Scientist: The target is a histidine kinase from Myxococcota, possibly just one domain of it: MLCQEIMKTEIQCIMAEDTIQAAAAKMRDANVGFLPVCDGAWRVLGTLTDRDLALRVLAESRPLSTKAGDVMTREVIACRPEDDVLRAEQLMGQHHKSRVLCTEADGRLVGVISLSDIAQREDDRKAAQTMRRVTEREAAHRAGPA

The starting design is a 69-residue minibinder: SWLRFLEQIAMVLGVVIEGPGHDAEIIEASQETVRRGLAAIPPEDSPQARRVRRAFERQMRELAELARQ

Backbone model:
Amino acid sequence: MLCQEIMKTEIQCIMAEDTIQAAAAKMRDANVGFLPVCDGAWRVLGTLTDRDLALRVLAESRPLSTKAGDVMTREVIACRPEDDVLRAEQLMGQHHKSRVLCTEADGRLVGVISLSDIAQREDDRKAAQTMRRVTEREAAHRAGPA
Amino acid sequence: SWLRFLEQIAMVLGVVIEGPGHDAEIIEASQETVRRGLAAIPPEDSPQARRVRRAFERQMRELAELARQ
Repeated sequence: MLCQEIMKTEIQCIMAEDTIQAAAAKMRDANVGFLPVCDGAWRVLGTLTDRDLALRVLAESRPLSTKAGDVMTREVIACRPEDDVLRAEQLMGQHHKSRVLCTEADGRLVGVISLSDIAQREDDRKAAQTMRRVTEREAAHRAGPA
Repeated sequence: SWLRFLEQIAMVLGVVIEGPGHDAEIIEASQETVRRGLAAIPPEDSPQARRVRRAFERQMRELAELARQ
């Protein structure tokens, strides 16, 4: 099964020049704790999470006019639409993520795959293995490997 | 505009508190943010000041409950 067959294509994202205040409002309104950060050509530059807001903005008393591009996580965890879903599962496990991005070769965002989407479409065994790796991130908040 | 700024801090923190991934670091950082917010409220008795205080006080209770897990 290919990533393009399971990925969600209706995607919320923000621009690197958007303020943290705007990013938080979009997270609230879309009920998400995660936003891809893109440039004007929809190329993924990074990701911004509610954890980033807490630790990089609020805890450091930075102004809410701070740009998303200045505090985003620049490491992009992505697969290609033509990749096997197993690749997305491996990335989630390796990086303790419940989601991975799908991008074209030029970095343009075309989809997002979640662990729950994989669980719905694949054998319970594969989804259970990925769930264990990703659950460390949900419970431990980037605690990472001990 | 100062009280409006504090309300926006509370909104951003609300996104963090409502998110799923709480660890000790996030909870402690959020509690400190609430303490700073409460301390920064001007000593005035206005509807806006009361609203801001209630928001931060609610968040402190939520964070205390999360910390007990």

Where does it sit?

Colleague: On a mostly helical surface. These structures and effects on binding are predictions, presumably reasonable guesses, but not measurements.

In the binder's first helix, I9, V12 and L13 meet a hydrophobic patch formed by target A24, L53, L58 and L64. Binder Q8 lies against target Q21, M11 against A24, V15 against A24, M27 and R28, and V16 against D50 and A54.

Binder D23, in the loop, and E25, in the second helix, form salt bridges with target R51. Binder I26 rests on target R51 and L55, and T33 on L58, while binder R36 hydrogen-bonds to target S61 and the backbone of A59.

Scientist: What does D23S do in the binder's loop?

Colleague: It ranks far worse than the start, which remains the reference. Aspartate pairs its negative charge with target R51, whereas serine is shorter and neutral. Losing that salt bridge is the likely cause, though the variant cannot be placed reliably enough to read its contacts.

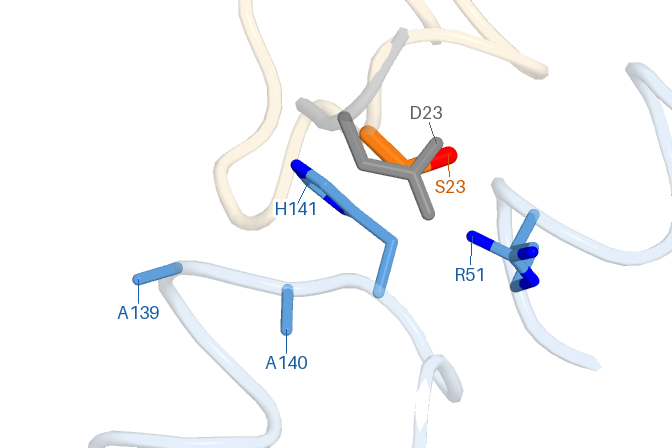
D23S overlaid on the reference pose, with the old side chain gray, the new one orange, and target R51, A139, A140 and H141 blue. The close-ups each come from a single predicted structure, whose polar contacts are dashed; the discussion ignores those that don't recur across predictions.

Scientist: And I26L, in the second helix?

Colleague: Predicted binding is about the same, so the reference stays. Isoleucine touches target R51 and L55, while leucine, equally large but branched differently, keeps only L55. In this design that loss appears to cost little.

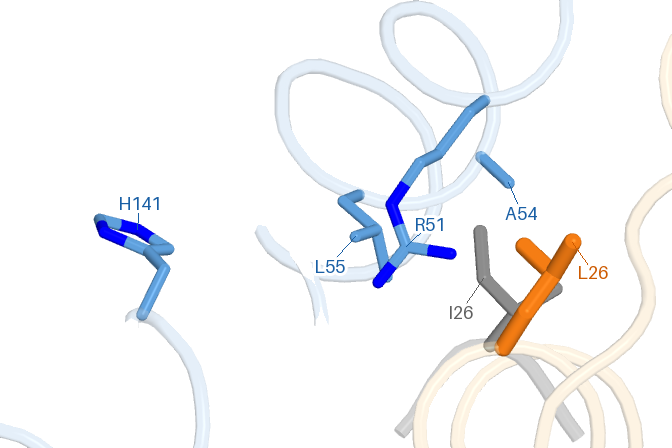
I26L beside target R51, A54, L55 and H141.

Scientist: How about A29S+R36Y, further along that helix?

Colleague: The calculation strongly disfavors the pair and gives no dependable pose. Binder A29 only grazes target L55 and A59, but R36 hydrogen-bonds to A59 and S61. A rigid tyrosine probably cannot reproduce those bonds, although serine's added polarity may also contribute.

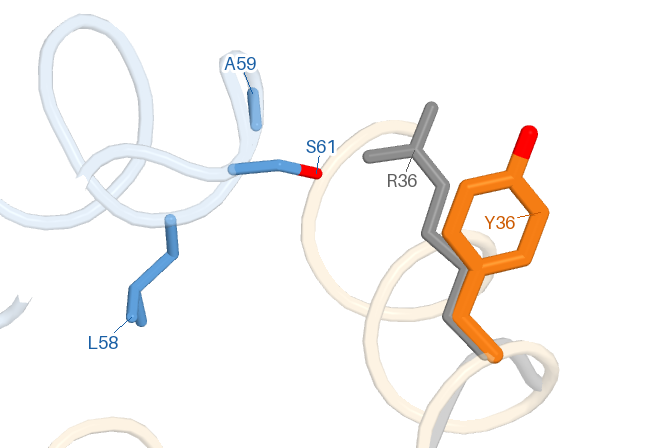
R36Y overlaid on the reference pose, near target L58, A59 and S61.

Scientist: What happens with V12L+D23E?

Colleague: Predicted binding is much weaker, and the binder's placement becomes uncertain. Both mutations keep the chemistry but add a carbon. Leucine may crowd the space valine fills among target A24, L53, L58 and L64, and glutamate may misalign the salt bridge to target R51. Either could be responsible.

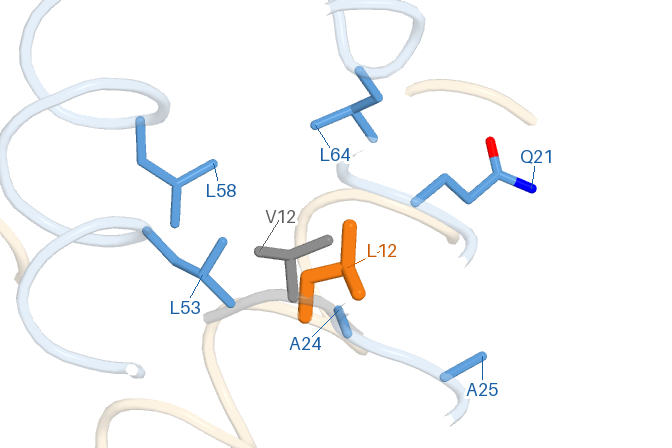
V12L overlaid on the reference pose, among target A24, L53, L58 and L64.

Scientist: What about M11Y, in the first helix?

Colleague: It ranks better and becomes the reference. Methionine contacts only target A24, while tyrosine also reaches A25 and R28. Its broad ring plausibly covers more of that helix, where small alanines leave room and arginine offers a long side chain to lie against.

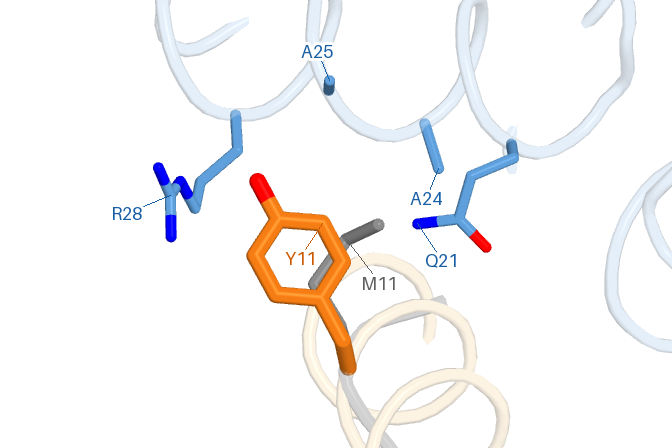
M11Y with target Q21, A24, A25 and R28.

Scientist: With Y11 in place, how does I26L fare?

Colleague: Here it is expected to be a much weaker binder. In this reference isoleucine rests on target R51 alone, and the leucine variant has no trustworthy pose. The contacts don't explain why a swap tolerated earlier now costs so much.

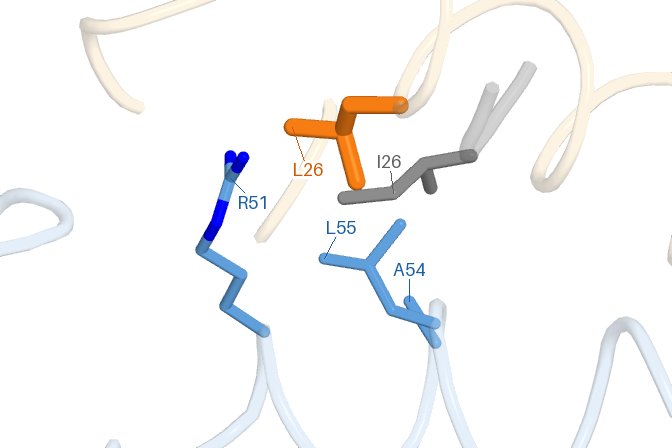
I26L near target R51, A54 and L55.

Scientist: And I26Q?

Colleague: It is computed to be highly unfavorable. Isoleucine offers a nonpolar surface to target R51, whose side chain has a hydrocarbon stem beneath its charged tip. Glutamine's polar amide presumably suits that less well, but its position is too uncertain to confirm this.

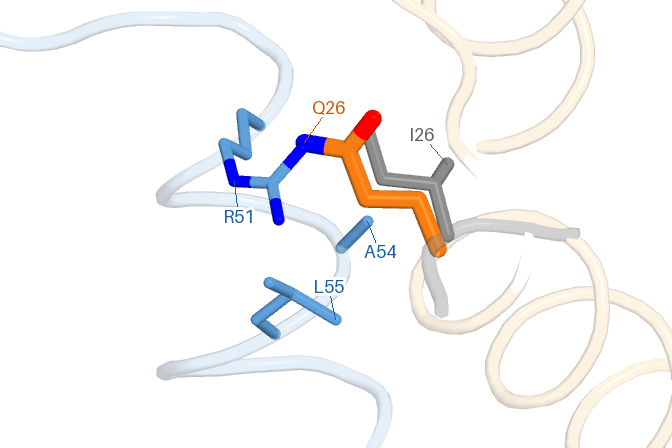
I26Q overlaid on the reference pose, beside target R51, A54 and L55.

Scientist: Back in the loop, what does D23V give?

Colleague: Far weaker predicted binding, with no settled pose. Valine cannot form aspartate's salt bridge to target R51. Since polar serine and nonpolar valine both fare badly, the missing charge is a reasonable common explanation.

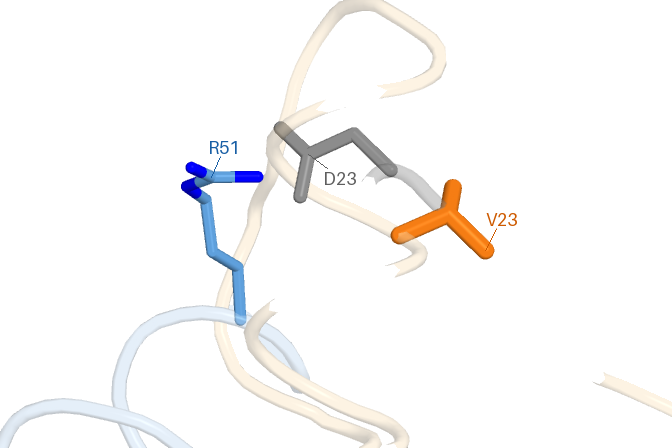
D23V overlaid on the reference pose, next to target R51.

Scientist: How does V12I+I26E compare?

Colleague: It ranks far below the reference, and its contacts cannot be read with confidence. Isoleucine adds bulk where binder V12 nestles among target A24, L53, L58 and L64, while glutamate replaces a hydrophobic neighbor of target R51. This design cannot separate the two effects.

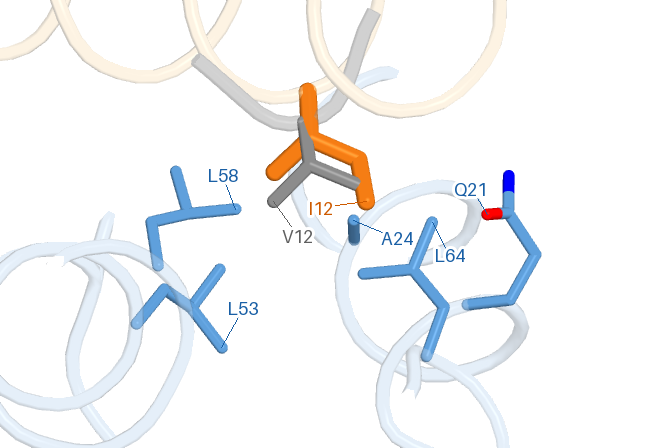
V12I overlaid on the reference pose, among target Q21, A24, L53, L58 and L64.

Scientist: What about I26E alone?

Colleague: That is also strongly disfavored, again without a reliable pose. An acid beside target R51 might look attractive, but isoleucine's shape and nonpolar contact seem to matter more, and binder D23 and E25 already supply negative charge. Because I26E is so costly alone, the preceding pair says little about V12I.

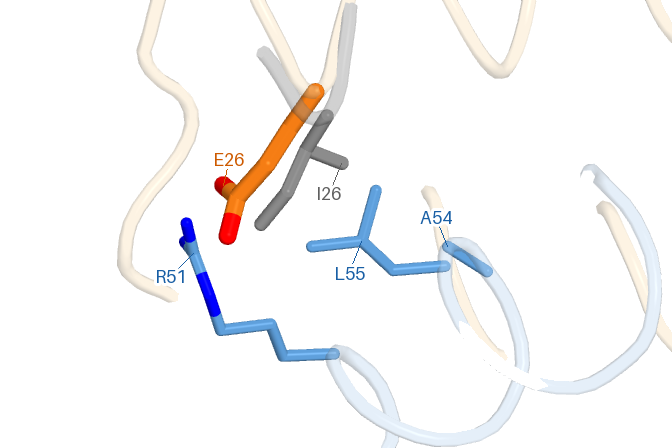
I26E overlaid on the reference pose, with target R51, A54 and L55.

Scientist: What does V16A do in the first helix?

Colleague: The design is expected to bind much more weakly. Valine lies against target D50 and A54, and trimming it to alanine probably leaves a gap there. The variant has no well-defined placement to show that directly.

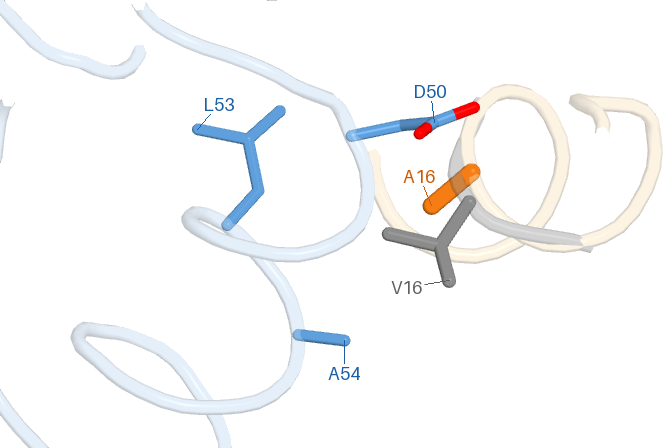
V16A overlaid on the reference pose, near target D50, L53 and A54.

Scientist: And P20E, in the loop?

Colleague: Predicted binding is far stronger, so the reference now carries M11Y+P20E. Proline and glutamate both merely brush target D50, so direct contacts don't account for the gain. Removing proline may relax the loop, or the new charge may suit nearby target R99, but both ideas are conjecture.

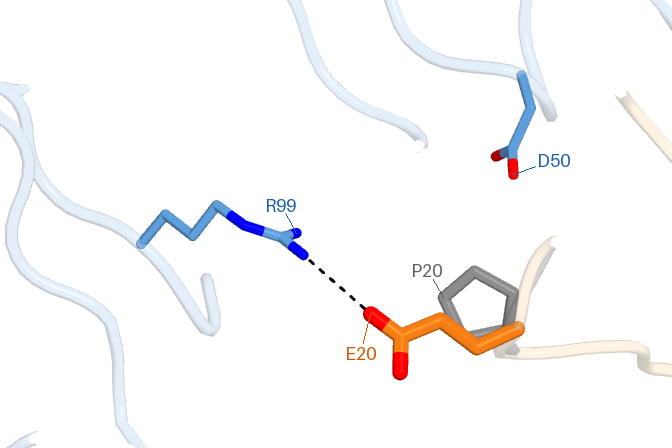
P20E with target D50 and R99.

Scientist: How does I26L do on this reference?

Colleague: It ranks far worse. Leucine keeps isoleucine's contact with target R51 and adds L55, but binder I9 loses target L64. The different branching may shift how the whole binder sits, so an added local contact need not mean a better interface.

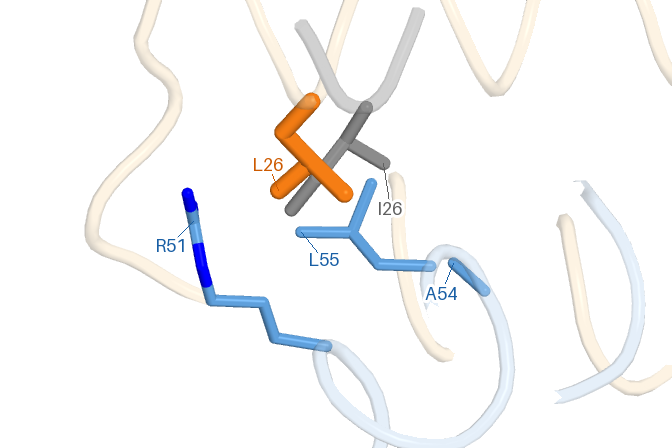
I26L alongside target R51, A54 and L55.

Scientist: What about W2I+F5E, near the binder's N-terminus?

Colleague: The pair is computed to be favorable, and both mutations join the reference. Neither position steadily touches the target before or after, and binder I9 even loses target L58, so the contacts offer no explanation. Replacing the aromatics may affect the first helix itself, but neither mutation can be credited alone.

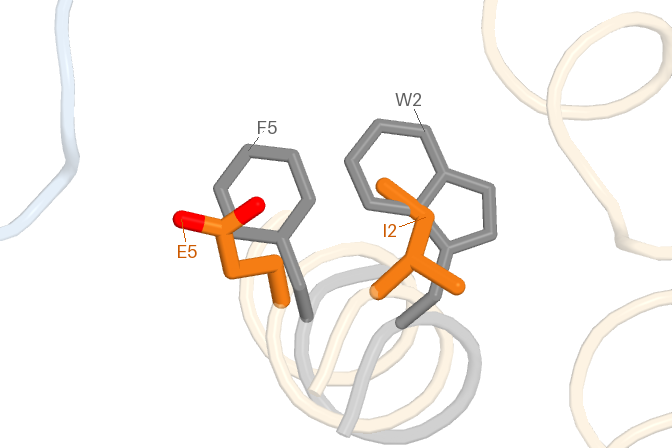
W2I+F5E, with no target residue close enough to be drawn.

Scientist: What comes of G19H, in the loop?

Colleague: Predicted binding is weaker, so glycine stays. Glycine scarcely reaches target D50, whereas histidine lies against target G33 and D50 and hydrogen-bonds to D50. Those gains may be outweighed by strain, since glycine allows backbone shapes that other residues adopt poorly.

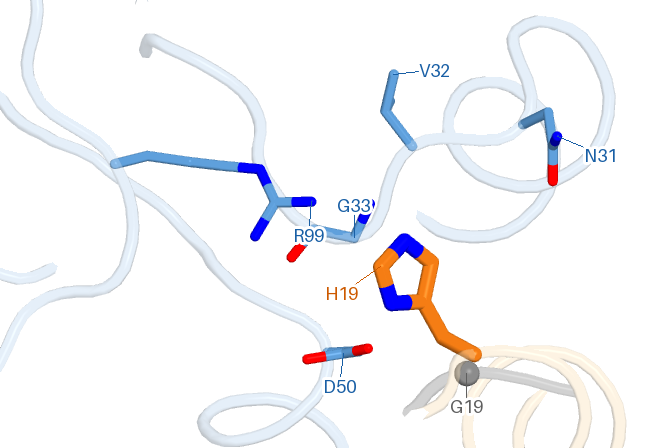
G19H near target N31, V32, G33, D50 and R99.

Scientist: And V15H, in the first helix?

Colleague: The calculation disfavors it heavily. Histidine keeps target M27 and hydrogen-bonds to the backbone of V32, but gives up valine's contacts with target A24 and R28. Elsewhere, binder Q8 loses target Q21, while binder I26 and T33 gain target L55 and L58, respectively. This suggests the larger, more polar ring pushes the binder into a poorer fit.

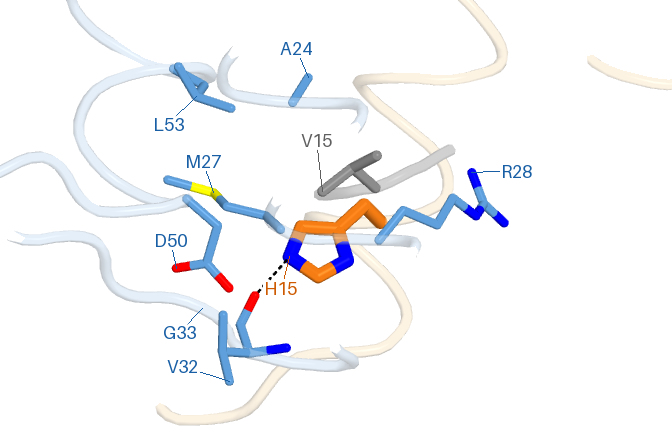
V15H among target A24, M27, R28 and V32.

Scientist: How does A29M fare in the second helix?

Colleague: It is expected to be a far weaker binder. Methionine presses against target L55 and A59, which alanine only skims, but binder R36 loses its hydrogen bond to the A59 backbone. The added bulk may hold this helix away from the target.

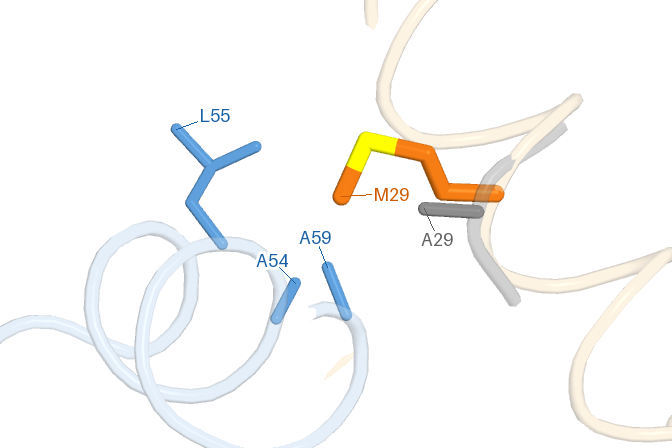
A29M beside target A54, L55 and A59.

Scientist: What does G21I do in the loop?

Colleague: The ranking is essentially unchanged, and the reference keeps glycine. Neither residue makes a lasting contact with the target, which may be why a bulky side chain is tolerated here.

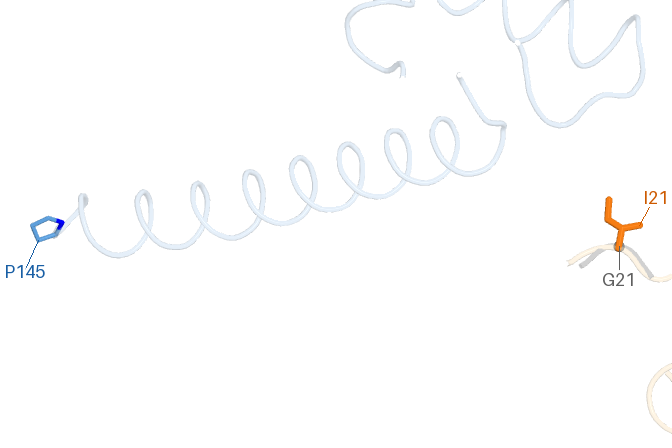
G21I with target P145.

Scientist: Which design is best overall?

Colleague: The one carrying W2I+F5E+M11Y+P20E. It ranks far better than the start and has a confidently predicted interface. Its sequence is: SILRELEQIAYVLGVVIEGEGHDAEIIEASQETVRRGLAAIPPEDSPQARRVRRAFERQMRELAELARQ

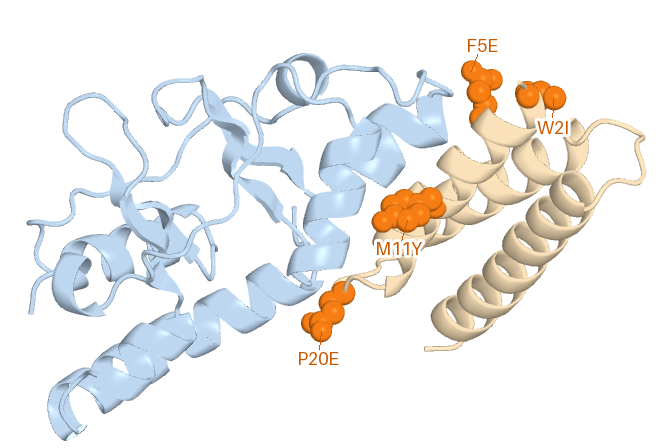
The whole final complex, with the target pale blue, the binder pale orange and the side chains that differ from the start as orange spheres.

Scientist: So what does this target want from a binder?

Colleague: The predictions favor a closely fitted hydrophobic face on the first helix. Binder I9, V12 and L13 cover the target's leucine patch, V15 sits against target A24, M27 and R28, and V16 against A54. Valine is preferred over histidine at 15 and over alanine at 16. At 11, tyrosine is favored, spreading across target A24, A25 and R28.

Around that face, they favor acids facing the target's arginines: binder D23 and E25 with R51 and, in the best design, binder E18 with R28. Isoleucine is the safest choice at binder position 26, and binder R36 supplies hydrogen bonds to target S61 and the backbone of L58 and A59. Glutamate at 20 and the W2I+F5E pair are favored too, without a clear explanation from contacts.

They argue against removing the charge at binder position 23, making 26 polar, or adding bulk at 19 and 29. For predicted binding, a new contact or hydrogen bond seems a poor trade when it disturbs the existing fit.